User: How can a nanobody grip a site that combines greasy helical side chains, acidic groups and an exposed strand edge? The target is a Eubacterium sce7726 family protein.

Target: MLYDKDIREPLFDFLDDIYLTNRIIEEKQMGCSRADVVMVTPLAIYGIEIKSDADTYARLKRQVRDYDNFYDYNYVVVGTSHAYHIQEHVPDYWGIITVEQKKQ

Starting nanobody: QVQLQESGGGLVQAGGSLRLSCAASGSFGKDYEAGWYRQAPGKQREFVAISKSLISMYAGSVKGRFTISRDNAKNTVYLQMNSLEPEDTAVYYCNVIMGPDQYWGQGTQVTVSA

Co-folded model of the target and the binder:
């Protein structure tokens, strides 16, 4: 079971490795909504929505619209076991980031 | 020096599946980045999937259809490609980054017919 706290640290480590120059902003206001993570690079602003194993997808369609209005590129982050399901809930042009659960 | 060898490409009908393999001549160690890139004729090479540690990232064009995986015991990186479309036709390249060193395979052709 992956919770939000299990996702953020490995996600941020990964983003630092891939996007050499970046600034991470958590819980950023985007109109009347709040983005989980915004990453600013010299070339673009990225919206990153985190859906932990505890989350529902009830608000995701509205969230997708808000992210698309505010950021240049968007990703959704899910546990690996949910990757197939999430593909039906975001546009084809959104990227997907998967997180493996650590073994004890 | 690590050498990478891709395999598993070929001709497949739309809707089909292929599994690409990228075998290394030596150990990757634990802290490495692996990725798959592709280049179609007349286009620039594009990112397909990248994996490091517990995280994998996919281009939107392949989301839900492709899965990168790694088998460190075999020093091998895989790309499982499902629901293939003619637009997936390209030469697929394996890439591994270990610290300051970056390695590329020679590529494997994937051709998806209508």

Expert: It has to bury nonpolar surface while giving polar groups partners. Structures and outcomes here are all inferred from predictions, not measured. Numbering is sequential along each chain, not by an antibody scheme. Each round makes replacements in the parent, the best binder so far.

User: Does L54I+I55K improve binding?

Expert: No, a large regression is predicted. In the parent, L54 lies against target E100 and K102, and I55 against target P10, F14 and V99. The variant has no reliable pose, but burying lysine's charge in that nonpolar patch is a plausible cause.

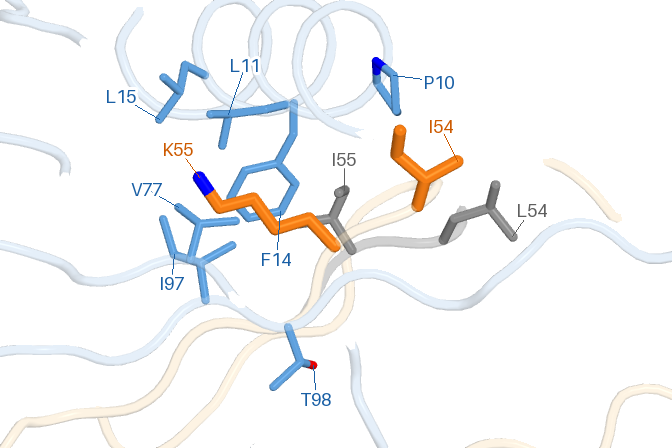
L54I+I55K overlaid on the parent's pose, with old side chains gray, new ones orange and target residues, including P10, L11 and F14, blue. Dashes in these pictures mark polar contacts in a single prediction; only those that persist from model to model count as bonds in the text.

User: How does G29I+E33L affect the bound state?

Expert: It is greatly stabilised in the model, and this variant becomes the parent. Binder E33 only grazes target I18, whereas L33 rests on F14, D17 and I18. Trading an acid near target D17 for a hydrophobic group probably helps. Binder position 29 makes no persistent contact either way, though its effect is not isolated.

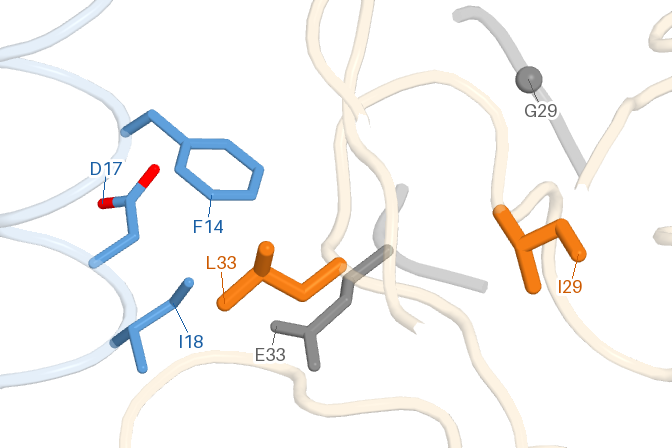
G29I+E33L, with target F14, D17 and I18.

User: After K52S+I55F, does the nanobody bind more or less avidly?

Expert: Far less avidly, the prediction suggests, and no dependable pose emerges. The parent's K52 leans on target F14 and forms a salt bridge with D17, which serine cannot reproduce. Binder position 55 also grows beside target P10 and F14, so either replacement could contribute.

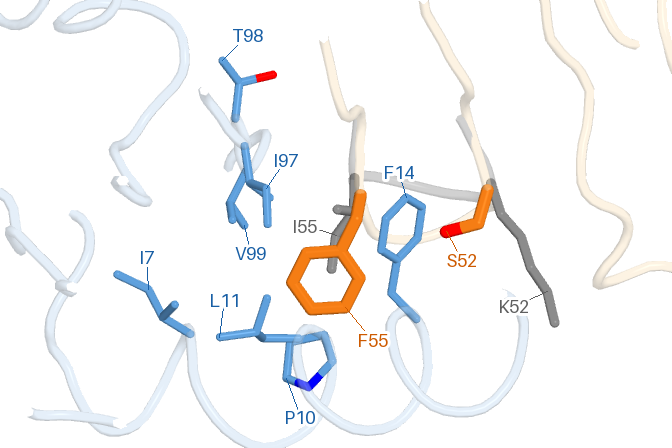
K52S+I55F overlaid on the parent's pose, with target P10, L11, F14 and V99.

User: Is I50W+S56N an improvement?

Expert: No, predicted binding is much worse. Binder W50 presses on target F14 and I18, which I50 only brushes, while binder N56 keeps the backbone hydrogen bond to target T98. Tryptophan may be too bulky here despite the added contact.

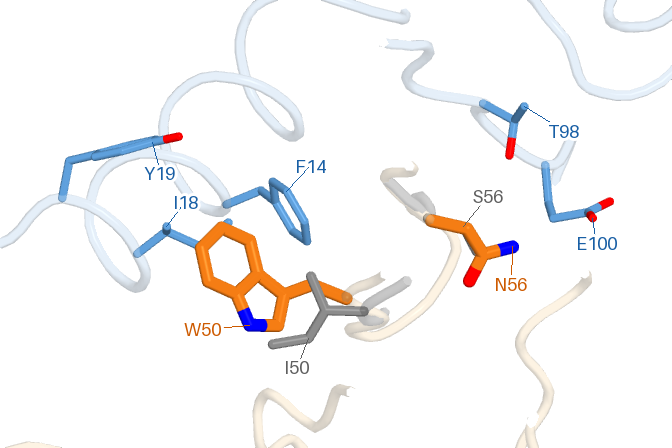
I50W+S56N, with target F14, I18 and T98.

User: What does I50V+I55F do to the bound state?

Expert: The modelled complex is stabilised, and both replacements carry forward. Binder V50 settles against target I18, while F55 extends its reach from target P10 and F14 to L11 and V99. Phenylalanine can therefore fit this patch, which points to K52S as the likelier problem earlier.

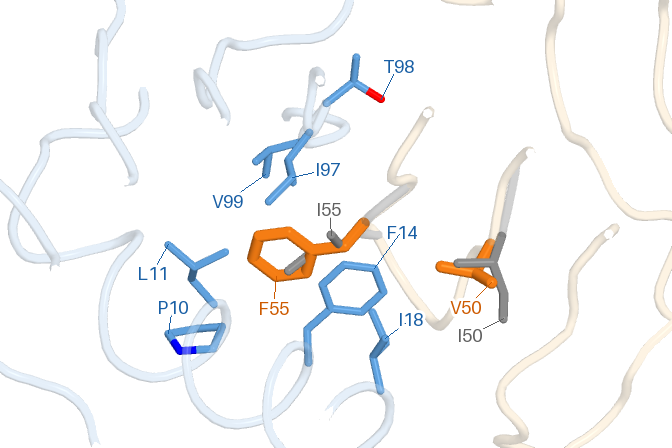
I50V+I55F, with target P10, L11, F14, I18 and V99.

User: Is binding more or less avid after S51K+L54Y?

Expert: Apparently neither; predicted binding is about unchanged. Binder S51 skims target F14, whereas K51 forms a salt bridge with target E100. Binder Y54 keeps the backbone bond to E100 and adds target V99. The cost of stripping water from the charges may offset these gains.

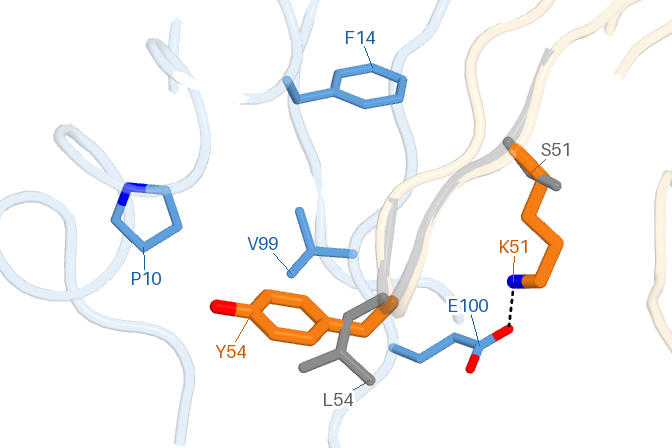
S51K+L54Y, with target F14, V99 and E100.

User: Does L54R+Y58W improve on the parent?

Expert: No, it is a large computed regression. Both positions retain their backbone bonds, and binder R54 adds contact with target V99. The ring at binder position 58, however, moves from target I96 to T98. The larger indole may suit this strand poorly, although arginine could share responsibility.

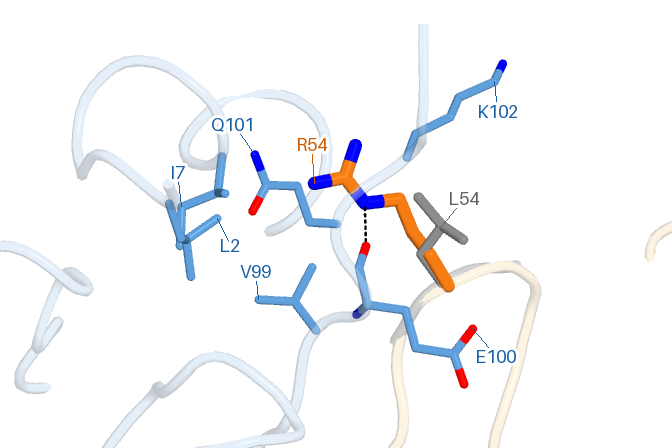
L54R, with target V99, E100 and K102.

User: How would you characterise the impact of L33I+Y58M?

Expert: The bound state is predicted to be destabilised. Binder I33 keeps target D17 but loses leucine's contacts with F14 and I18. Binder M58 still touches and hydrogen-bonds to target I96. Reduced helix coverage or loss of the rigid ring could be responsible.

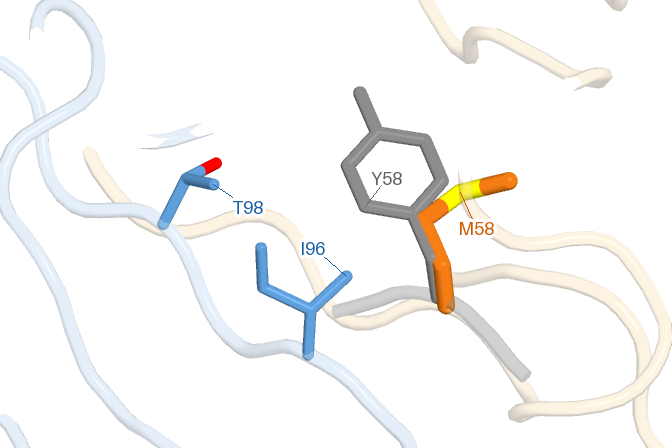
Y58M, with target I96 and T98.

User: Does L33P+F55I bind more or less avidly?

Expert: More avidly, by prediction, making this the parent. Binder P33 keeps target D17 and I18 but releases F14, and I55 gives up target L11. Elsewhere, binder I97 reaches target I18 and binder L54 reaches target K102. Compact, rigid proline may let its neighbours settle better, but neither replacement can be credited alone.

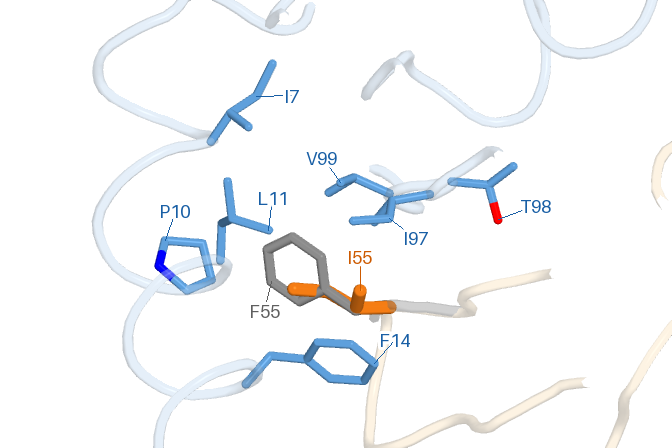
F55I, with target P10, L11, F14 and V99.

User: Does S51I+I55V represent an improvement?

Expert: No; modelled binding is neither better nor worse. Binder position 51 still only skims target F14, and V55 meets target P10, F14 and V99 as isoleucine does. A smaller branched hydrophobe seems sufficient.

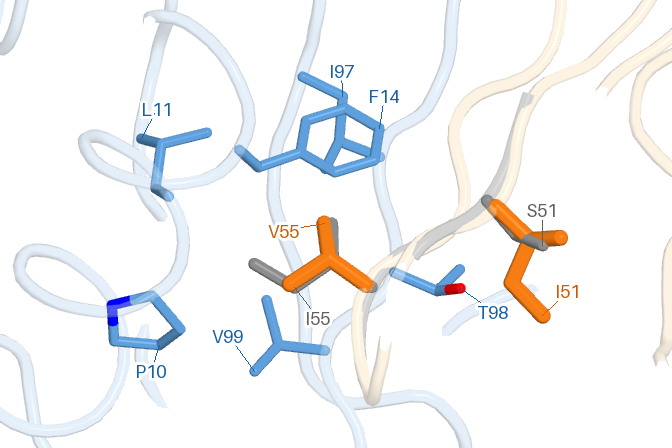
S51I+I55V, with target P10, F14 and V99.

User: How does the bound state respond to V50I+S53G?

Expert: It is essentially unaltered in the prediction. Valine and isoleucine at binder position 50 both rest on target I18, as befits such similar side chains. Neither serine nor glycine at 53 has a lasting target contact.

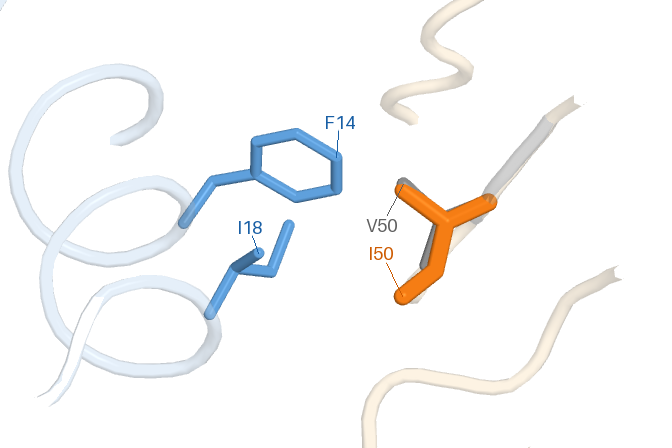
V50I, with target F14 and I18.

User: After K52Y+I97Y, is binding tighter or looser?

Expert: Looser, as computed. Binder Y52 keeps contact with target F14 but loses the salt bridge to D17, while binder Y97 still meets target I18. The missing charge is a likely cause, consistent with the K52S round.

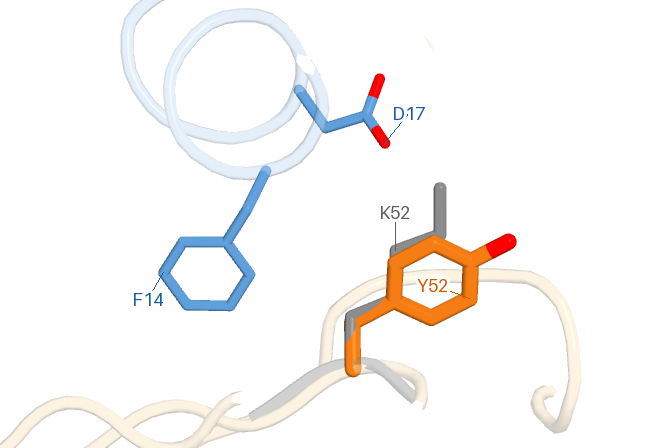
K52Y, with target F14 and D17.

User: Is L54F+S56N a better binder?

Expert: No; expected binding is about the same. Binder F54 rests on target P10 and V99 instead of E100 and K102, and binder I55 loses V99. The backbone bonds to target E100 and T98 persist, which may explain the tolerance. This also casts suspicion on I50W in its earlier pairing with S56N.

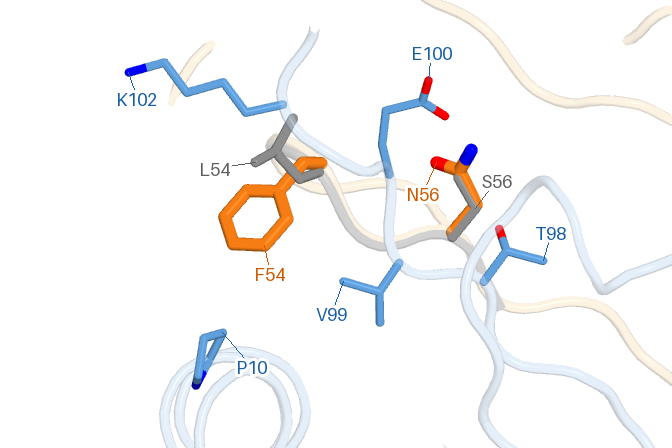
L54F+S56N, with target P10, T98, V99 and E100.

User: What is the effect of P33Y+I97F on the complex?

Expert: It is strongly destabilised in the model. Binder Y33 adds contact with target F14 and a hydrogen bond to D17, but binder K52 loses both its F14 contact and its salt bridge. Binder F97 stays on target I18. Tyrosine appears to displace a more valuable partner.

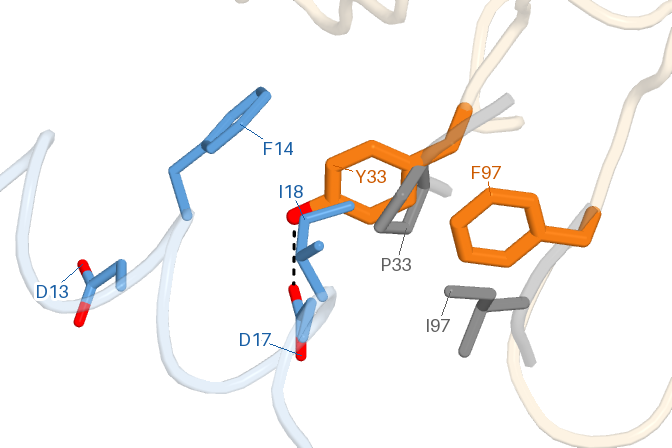
P33Y+I97F, with target F14, D17 and I18.

User: Does P33F+I55M make binding more or less avid?

Expert: Much less avid, according to the prediction. Binder F33 gains target F14 and M55 gains target L11, yet binder V50 and I97 both lose target I18. A ring at 33 may again crowd out its neighbours, though methionine's part is unresolved.

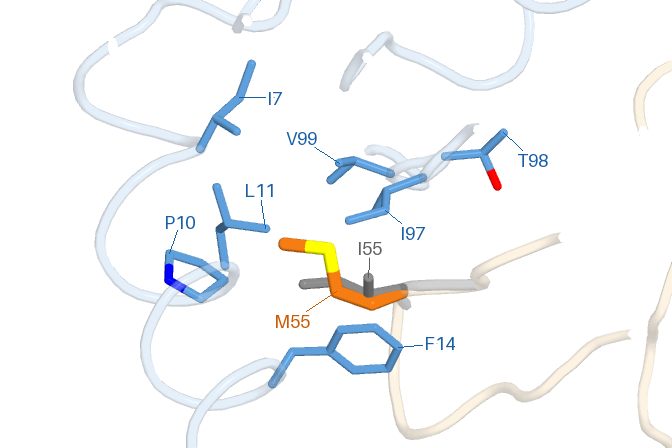
I55M, with target P10, L11, F14 and V99.

User: Does V50D+I97V improve binding?

Expert: No, a large regression is predicted. Both positions leave target I18: binder D50 meets target F14, and binder V97 meets target D17. Binder L54, M57 and Y58 also lose contacts. A carboxylate against this nonpolar surface is probably costly.

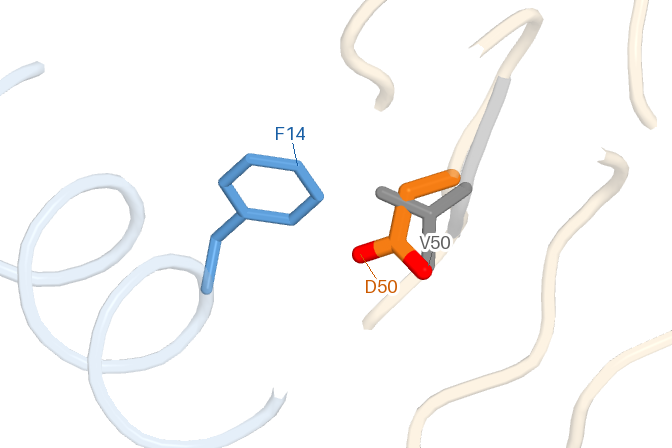
V50D beside target F14, with the parent overlaid on the variant's pose.

User: Which design ranks highest overall?

Expert: The one carrying G29I+E33P+I50V relative to the start. It has a confidently modelled interface and far better predicted binding.

Its sequence: QVQLQESGGGLVQAGGSLRLSCAASGSFIKDYPAGWYRQAPGKQREFVAVSKSLISMYAGSVKGRFTISRDNAKNTVYLQMNSLEPEDTAVYYCNVIMGPDQYWGQGTQVTVSA

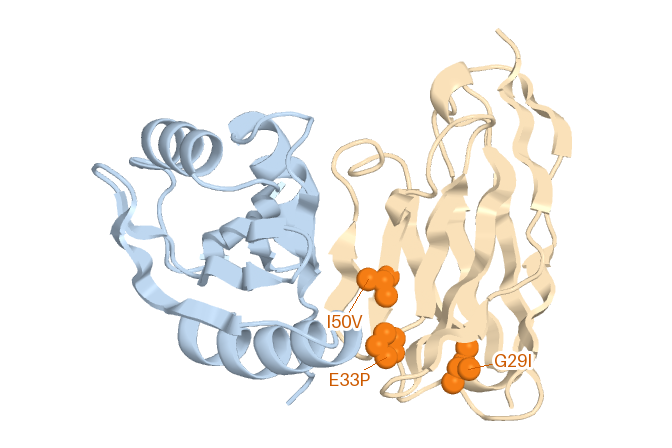
The whole final complex, with the target pale blue, the binder pale orange and side chains that differ from the start as orange spheres.

User: What does this target want from a binder?

Expert: The predictions favour a CDR2 that pairs with the target's strand, using the backbones of binder positions 54, 56 and 58 against target E100, T98 and I96. Side chains at 54 and 56 have some freedom, while tyrosine remains the safest choice at 58. Binder M57 and framework K63 add contacts, though neither is varied.

Against the helix, they favour a hydrophobic residue such as isoleucine or valine at binder position 55, and lysine at 52 to pair with target D17. Around target I18, they favour modest nonpolar binder side chains: proline or leucine at 33, valine or isoleucine at 50, and isoleucine at 97.

Because replacements come in pairs, individual causes remain inferences. Still, the predictions argue against charge at binder positions 50 or 55, aromatic bulk at 33 or 50, and new contacts that cost K52 its salt bridge.